Scientist: What surface does this minibinder cover on its target, a ribbon-helix-helix antitoxin protein from a Bacteroidales toxin-antitoxin system?

The target sequence is: MSAKITQDNLYMLLPLKIGWLAPWLSEDKGISLTEAIKRIYRSKLYKKLSTESTQYWHLGPVDLYNELKKEF

The 83-residue starting binder is: SKEIFQLLFELLKEVKNDEELSPLQLAEYMLTLANILKRKNSEDFLDKIIKKFEKLQKKVHNGDISDKAEVVREIRKIIKEFQ

Computed backbone of the complex, before any changes:
């Protein structure tokens, strides 16, 4: 576990984590990769993932994707 | 390859006029796509694009750049540097 994730530096992790989710969503929903990226950044999951206190940034890709699927 | 640059410009075209996106979110979208493309392609120029997008993301995060139009111009400039 990274020892220094704070609300101020969490933004650095988000493109990598979303990078795992977007191709999966694209294939699952039959939408373009760019559309998948847009949908993730507008999702309730993104709001939680981008908020340090939710601890969602600790979750692995499978858990994050299962949460994302609930919205689509 | 040509497909890589096509995807980068496609996303930029789709997000540059989206009024709901902050300047930071726009930079994050582009960096997300670059990370995905690097994972699928072992091109060294993608590492350089990623590093420049990361620096841009930091500038926007810190408030050094707050104008979305400036973020778009910087992104386009970075992509064209390696095209």
């Amino acid at each position: 576990m990274s020892a220094k994730i704070t609300q101020d530096n969490l933004y650095m992790l988000l493109p990598l984590k979303i990078g795992w989710l977007a191709p999966w969503l694209s294939e699952d929903k039959g939408i373009s990769l760019t559309e998948a990226i847009k949908r993730i950044y507008r999702s309730k999951l993104y709001k939680k993932l981008s908020t340090e206190s939710t601890q969602y940034w600790h979750l692995g890709p499978v858990d994050l994707y299962n949460e994302l699927k609930k919205e689509f | 390859s040509k497909e890589i640059f096509q995807l980068l410009f496609e996303l930029l075209k789709e997000v540059k006029n989206d009024e709901e996106l902050s300047p930071l979110q726009l930079a994050e979208y582009m960096l997300t796509l670059a990370n995905i493309l690097k994972r699928k392609n072992s091109e060294d120029f993608l590492d350089k694009i990623i590093k420049k997008f990361e620096k841009l993301q930091k500038k926007v995060h810190n408030g050094d750049i707050s104008d979305k139009a400036e973020v778009v111009r910087e992104i386009r400039k970075i992509i064209k540097e390696f095209q």

Colleague: It covers a mostly helical, largely nonpolar patch around target P15, I18, I37 and Y41, bordered by D8, K38 and R42. The binder's second helix lies across it, flanked by the first and third. All structures and binding effects here are predictions, not measurements. Each mutant is compared with the reference, the best design so far.

Scientist: What happens with D18L, in the loop after the binder's first helix?

Colleague: It brings a large predicted loss. D18 forms a salt bridge with target R42, whereas leucine rests against target K38. The hydrogen bond from binder T32 to target Y41 also disappears, so removing the charge may disturb more than the loop.

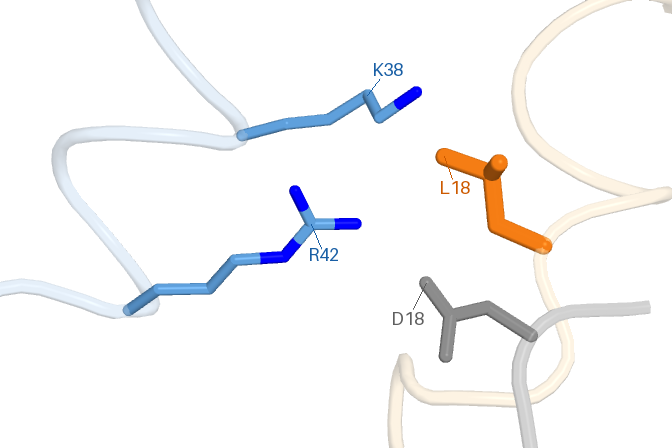
D18L near target K38 and R42, with the old side chain gray, the new one orange and target residues blue. Dashes in these pictures mark polar contacts in a single prediction; the discussion ignores those that don't recur across predictions.

Scientist: And D18E at the same position?

Colleague: That is predicted to be tolerated, ranking about level, so D18 stays. Glutamate keeps the salt bridge to target R42, suggesting that the negative charge matters more here than side-chain length.

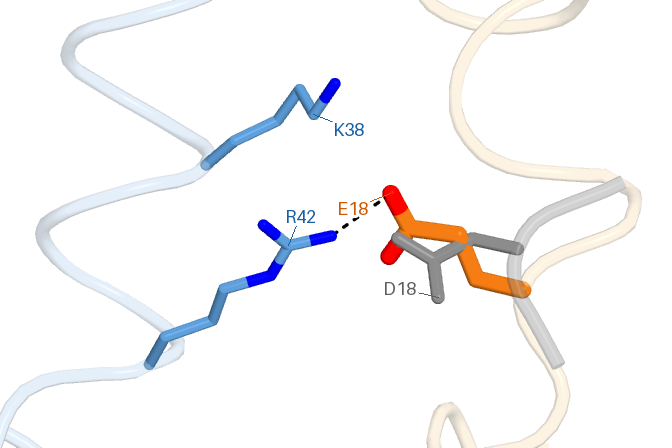
D18E beside target K38 and R42.

Scientist: How does E14T/T32E fare, spanning the first and second helices?

Colleague: It ranks far lower, and the binder cannot be placed reliably. In the reference, E14 hydrogen-bonds to target T34, while T32 sits among target P15, I18 and I37 and hydrogen-bonds to Y41. Burying a carboxylate there is plausibly costly, but the two substitutions' effects cannot be separated.

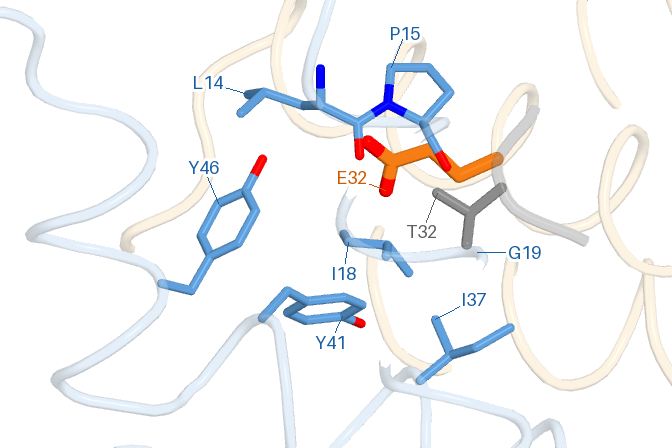
T32E among target P15, I18, I37 and Y41.

Scientist: What about E14D/N35Y, on those same helices?

Colleague: This mutant outperforms the start in silico and becomes the reference. N35 only grazes target P15 and L16, while tyrosine packs against both, and binder E28 now reaches that proline too. D14 gives up the hydrogen bond to target T34, just brushing it and K38. An aromatic ring covering nonpolar surface seems the likelier benefit, though this pair alone cannot establish that.

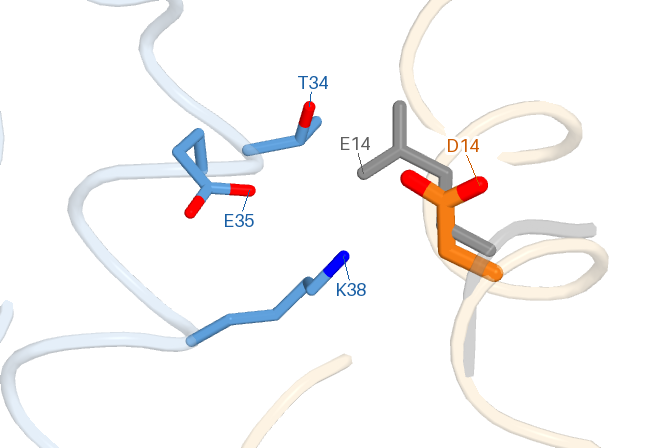
E14D near target T34, E35 and K38.

Scientist: What does L31D do in the second helix?

Colleague: It is predicted to be very damaging. Aspartate still lies against target P15, as leucine does, but a proline ring offers nothing to compensate a charge removed from water, which probably explains the result. Binder Q57 also loses its hydrogen bond to the backbone of target Y11.

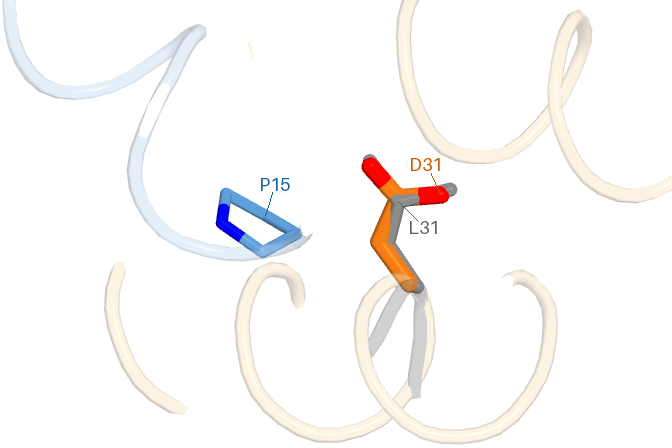
L31D against target P15.

Scientist: And Y29W, nearby on that helix?

Colleague: It ranks about the same, and tyrosine is retained. Either ring lies against target I37, K38 and Y41, although the mutant loses a contact between binder V15 and target K38. The site appears to accept either large aromatic side chain.

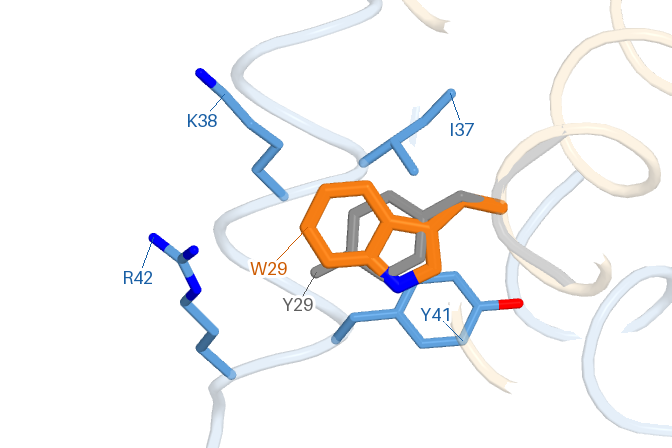
Y29W alongside target I37, K38, Y41 and R42.

Scientist: How about its neighbor, with E28Q?

Colleague: That gives a predicted gain and is carried forward. Glutamine preserves the packing against target P15 and Y41 and the backbone hydrogen bond with Y41. It exchanges a hydrogen bond to target Y46 for one to the backbone of target Y11, which binder Q57 relinquishes. Unlike a carboxylate, an amide can donate to a backbone carbonyl, and being neutral may also suit this nonpolar neighborhood.

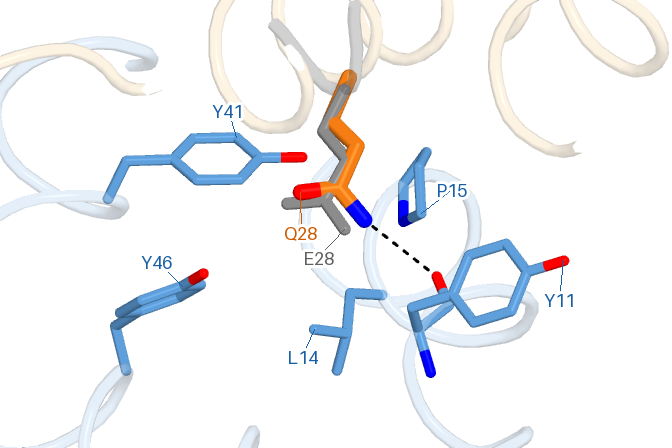
E28Q among target Y11, P15, Y41 and Y46.

Scientist: What comes of D18P/L24R, in the loop and second helix?

Colleague: The mutant is much less likely to bind, by the model. D18's salt bridge to target R42 and L24's packing against target Y11 both vanish, and neither replacement finds a stable partner. Binder Q28 also loses its bond to Y11. New contacts with target K38 and Y41 apparently do not compensate, and either substitution could be responsible.

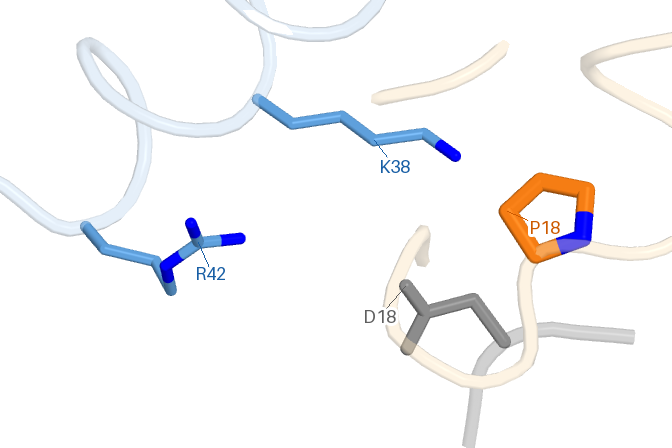
D18P near target K38 and R42.

Scientist: In the third helix, what does Q57Y/H61Y do?

Colleague: It is neutral in silico, so the reference stands. Y57 extends the packing from target Y11 to M12 and P15 and bonds to Y11's backbone. Y61 still touches Y11 but lacks histidine's hydrogen bonds to target D8. Binder D18 also switches from target R42 to K38. These gains and losses may cancel.

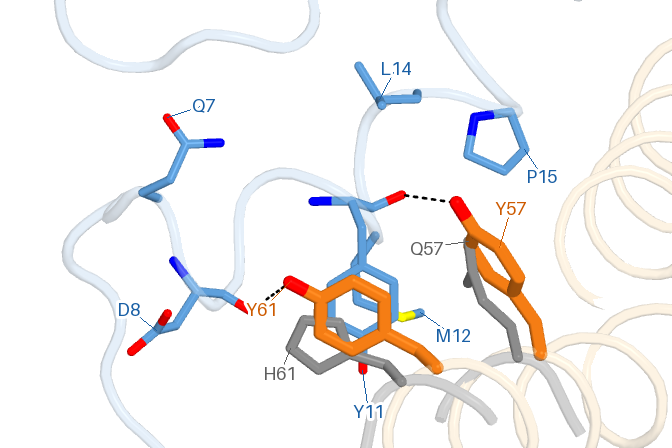
Q57Y/H61Y with target D8, Y11, M12 and P15.

Scientist: What if D14E restores the original glutamate?

Colleague: The ranking hardly moves, and D14 remains. In the current reference, aspartate forms a salt bridge with target K38. Glutamate keeps that and adds a hydrogen bond to target T34. Since reversing this substitution makes so little difference, N35Y probably accounts for the earlier predicted gain.

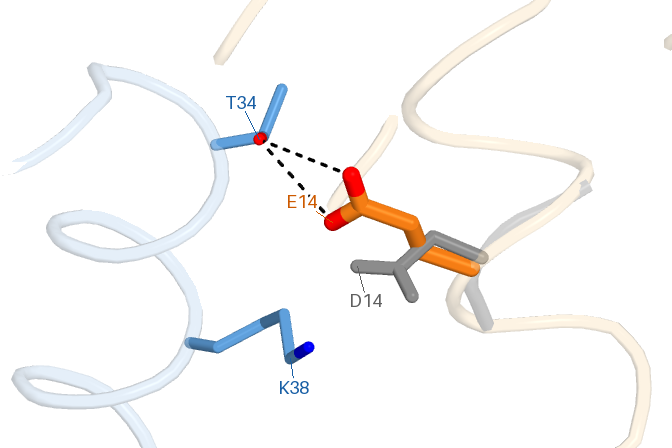
D14E beside target T34 and K38.

Scientist: Farther along the second helix, how does R39Y compare?

Colleague: There is no clear predicted gain or loss, so it is not adopted. Arginine hydrogen-bonds to the backbone of target G19 and leans on W20, while tyrosine only skims target L16 and W20. Arginine's contacts may therefore be worth little overall.

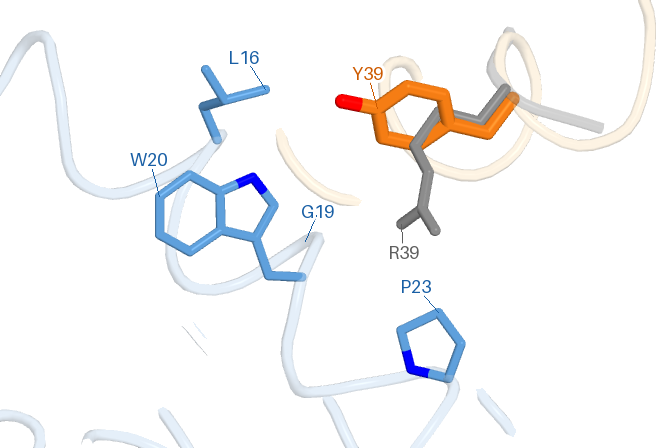
R39Y near target L16, G19, W20 and P23.

Scientist: And the adjacent pair Q28I/Y29V?

Colleague: It underperforms severely in silico, leaving no trustworthy bound arrangement. Isoleucine cannot make glutamine's side-chain hydrogen bonds, and valine is probably too small to replace tyrosine across target I37, K38 and Y41. Both are also beta-branched, which helices tend to disfavor. How the blame divides is unknown.

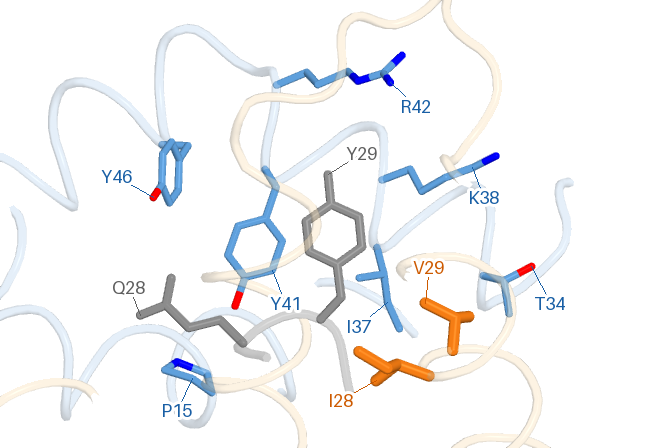
Q28I/Y29V laid onto the reference's pose, near target P15, I37, K38 and Y41.

Scientist: What is the effect of R39M?

Colleague: It ranks alongside the reference, which is kept. Methionine replaces arginine's hydrogen bond and packing with glancing contacts to target L16, G19 and W20, while binder T32 gains a bond to the backbone of target P15. A positive charge seems unnecessary here.

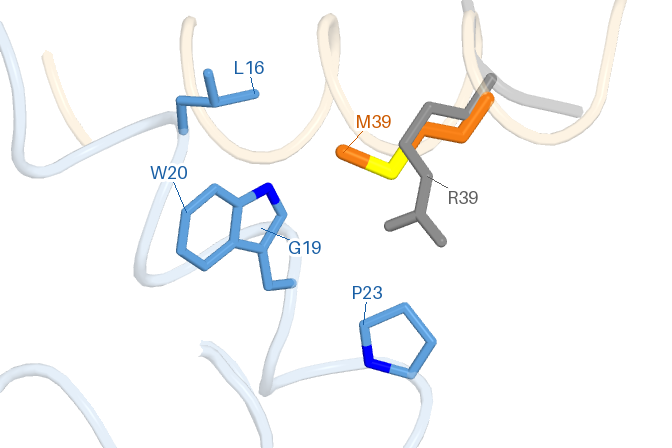
R39M beside target L16, G19 and W20.

Scientist: And a smaller side chain there, with R39V?

Colleague: That too is predicted to be tolerated, without displacing arginine. Valine makes no lasting contact with the target, so even giving up both target G19 and W20 appears to cost little.

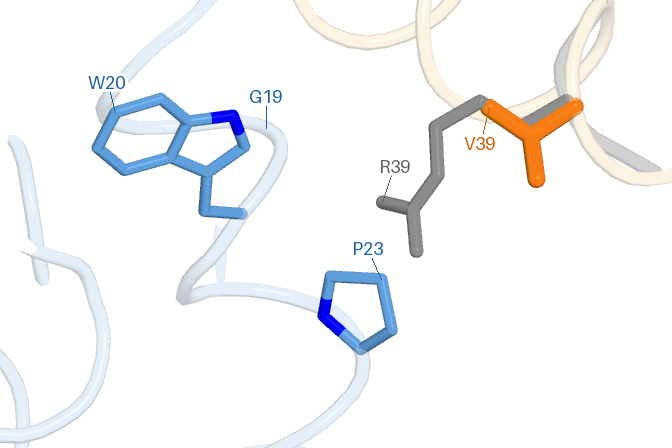
R39V near target G19, W20 and P23.

Scientist: How does H61Y behave by itself?

Colleague: It comes out about even in silico, and histidine stays. This time tyrosine keeps the bond to target D8's backbone and the packing against D8 and Y11. The bond to D8's side chain goes, as does binder L24's contact with target Y11, so neither looks essential.

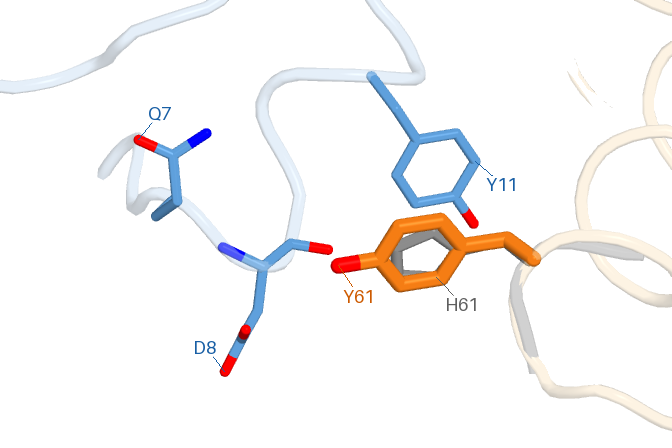
H61Y with target Q7, D8 and Y11.

Scientist: Back in the second helix, what about I36L?

Colleague: It ranks lower. Isoleucine fits against target G19, P23, L33 and I37, and leucine misses I37. Binder L33 also parts from target L33, and binder D14 loses its salt bridge, although binder Q25 gains contacts with target Y41 and Y46. The two side chains are the same size, so the fit probably depends on where they branch.

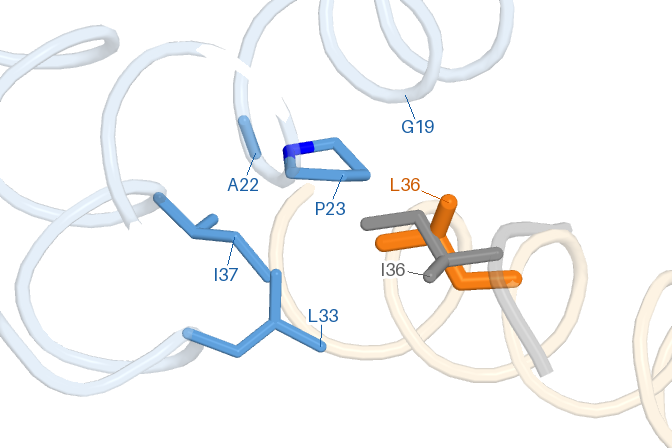
I36L among target G19, P23, L33 and I37.

Scientist: What does T32I/Q57Y give?

Colleague: It is predicted to be neutral, and neither substitution is kept. Isoleucine preserves threonine's packing against target P15, I18 and I37, and touches Y41 instead of hydrogen-bonding to it. Y57 again reaches target Y11, M12 and P15, while binder D18 moves from target R42 to K38. Threonine's hydroxyl may be dispensable, unless Y57 masks its loss.

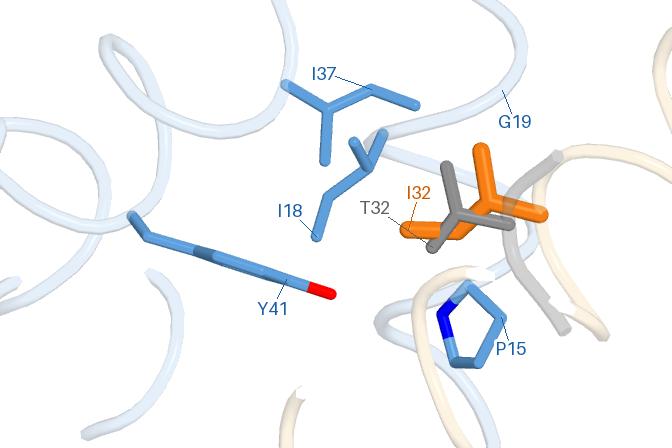
T32I among target P15, I18, I37 and Y41.

Scientist: And T32L alone?

Colleague: That is a predicted loss. Leucine contacts target P15, I18 and I37 but neither bonds to nor packs against Y41. The salt bridges rearrange much as in T32I/Q57Y, so they hardly explain the difference. The site may prefer the beta-branched shape shared by threonine and isoleucine, though Y57 clouds that comparison.

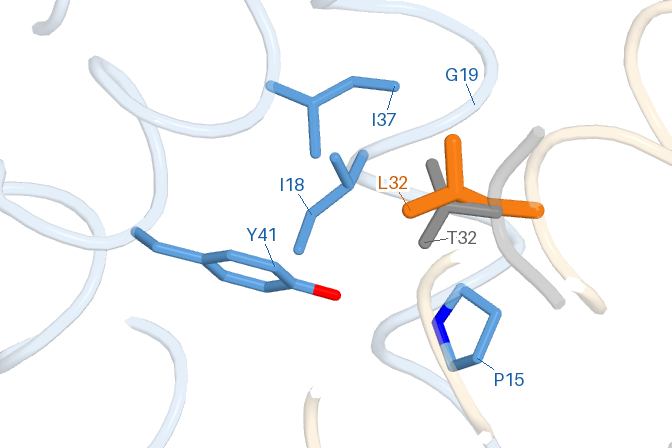
T32L with target P15, I18, I37 and Y41.

Scientist: How does I36W compare?

Colleague: It underperforms by a wide margin in silico. Tryptophan retains target P23 and L33 but loses G19 and I37, and binder L33 again separates from target L33. The ring is probably too bulky to settle where isoleucine does, close against the glycine.

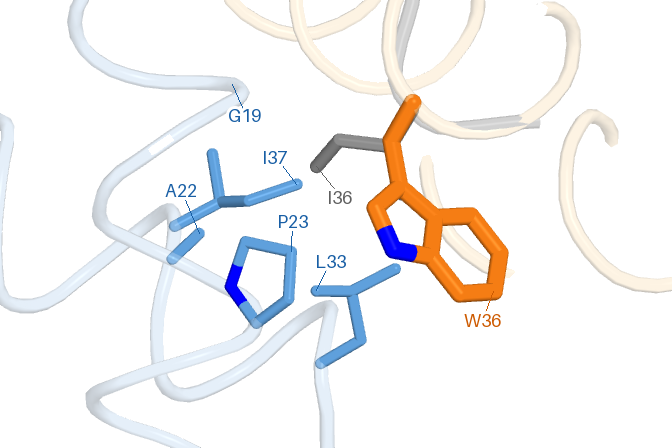
I36W near target G19, P23, L33 and I37.

Scientist: Which design is best overall?

Colleague: The one carrying E14D/E28Q/N35Y, which ranks far higher than the start and has a confidently predicted interface.

Its sequence is: SKEIFQLLFELLKDVKNDEELSPLQLAQYMLTLAYILKRKNSEDFLDKIIKKFEKLQKKVHNGDISDKAEVVREIRKIIKEFQ

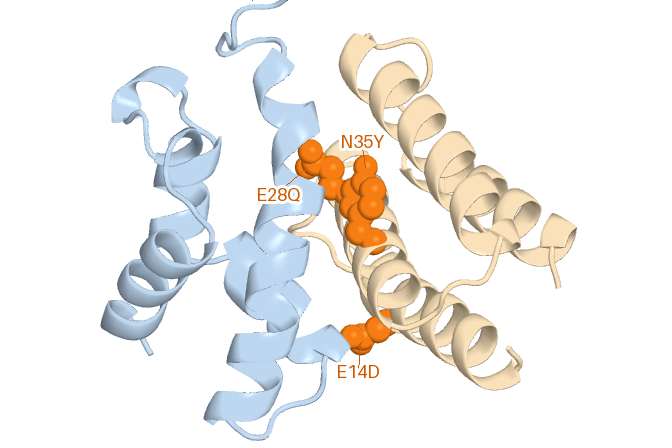
The final complex, with the target pale blue, the binder pale orange and the E14D/E28Q/N35Y side chains as orange spheres.

Scientist: So what does this target want from a binder?

Colleague: The predictions favor a closely fitted second helix. On the binder, that means glutamine at 28 to reach the backbone of target Y11, an aromatic ring at 29 across target I37, K38 and Y41, and leucine at 31 against target P15. Tyrosine at 35 appears to help by covering target P15 and L16. Position 32 suits threonine, or possibly isoleucine, and 36 prefers isoleucine to both leucine and tryptophan.

Around that core, they favor an acidic residue at binder position 18, near target R42. Position 14 takes either acid, 61 takes histidine or tyrosine, and 39 accepts varied side chains. They argue against putting negative charge on the nonpolar patch around target P15, replacing the loop's acid with a nonpolar residue, adding bulk at 36, or treating leucine as interchangeable with the beta-branched residues at 32 and 36.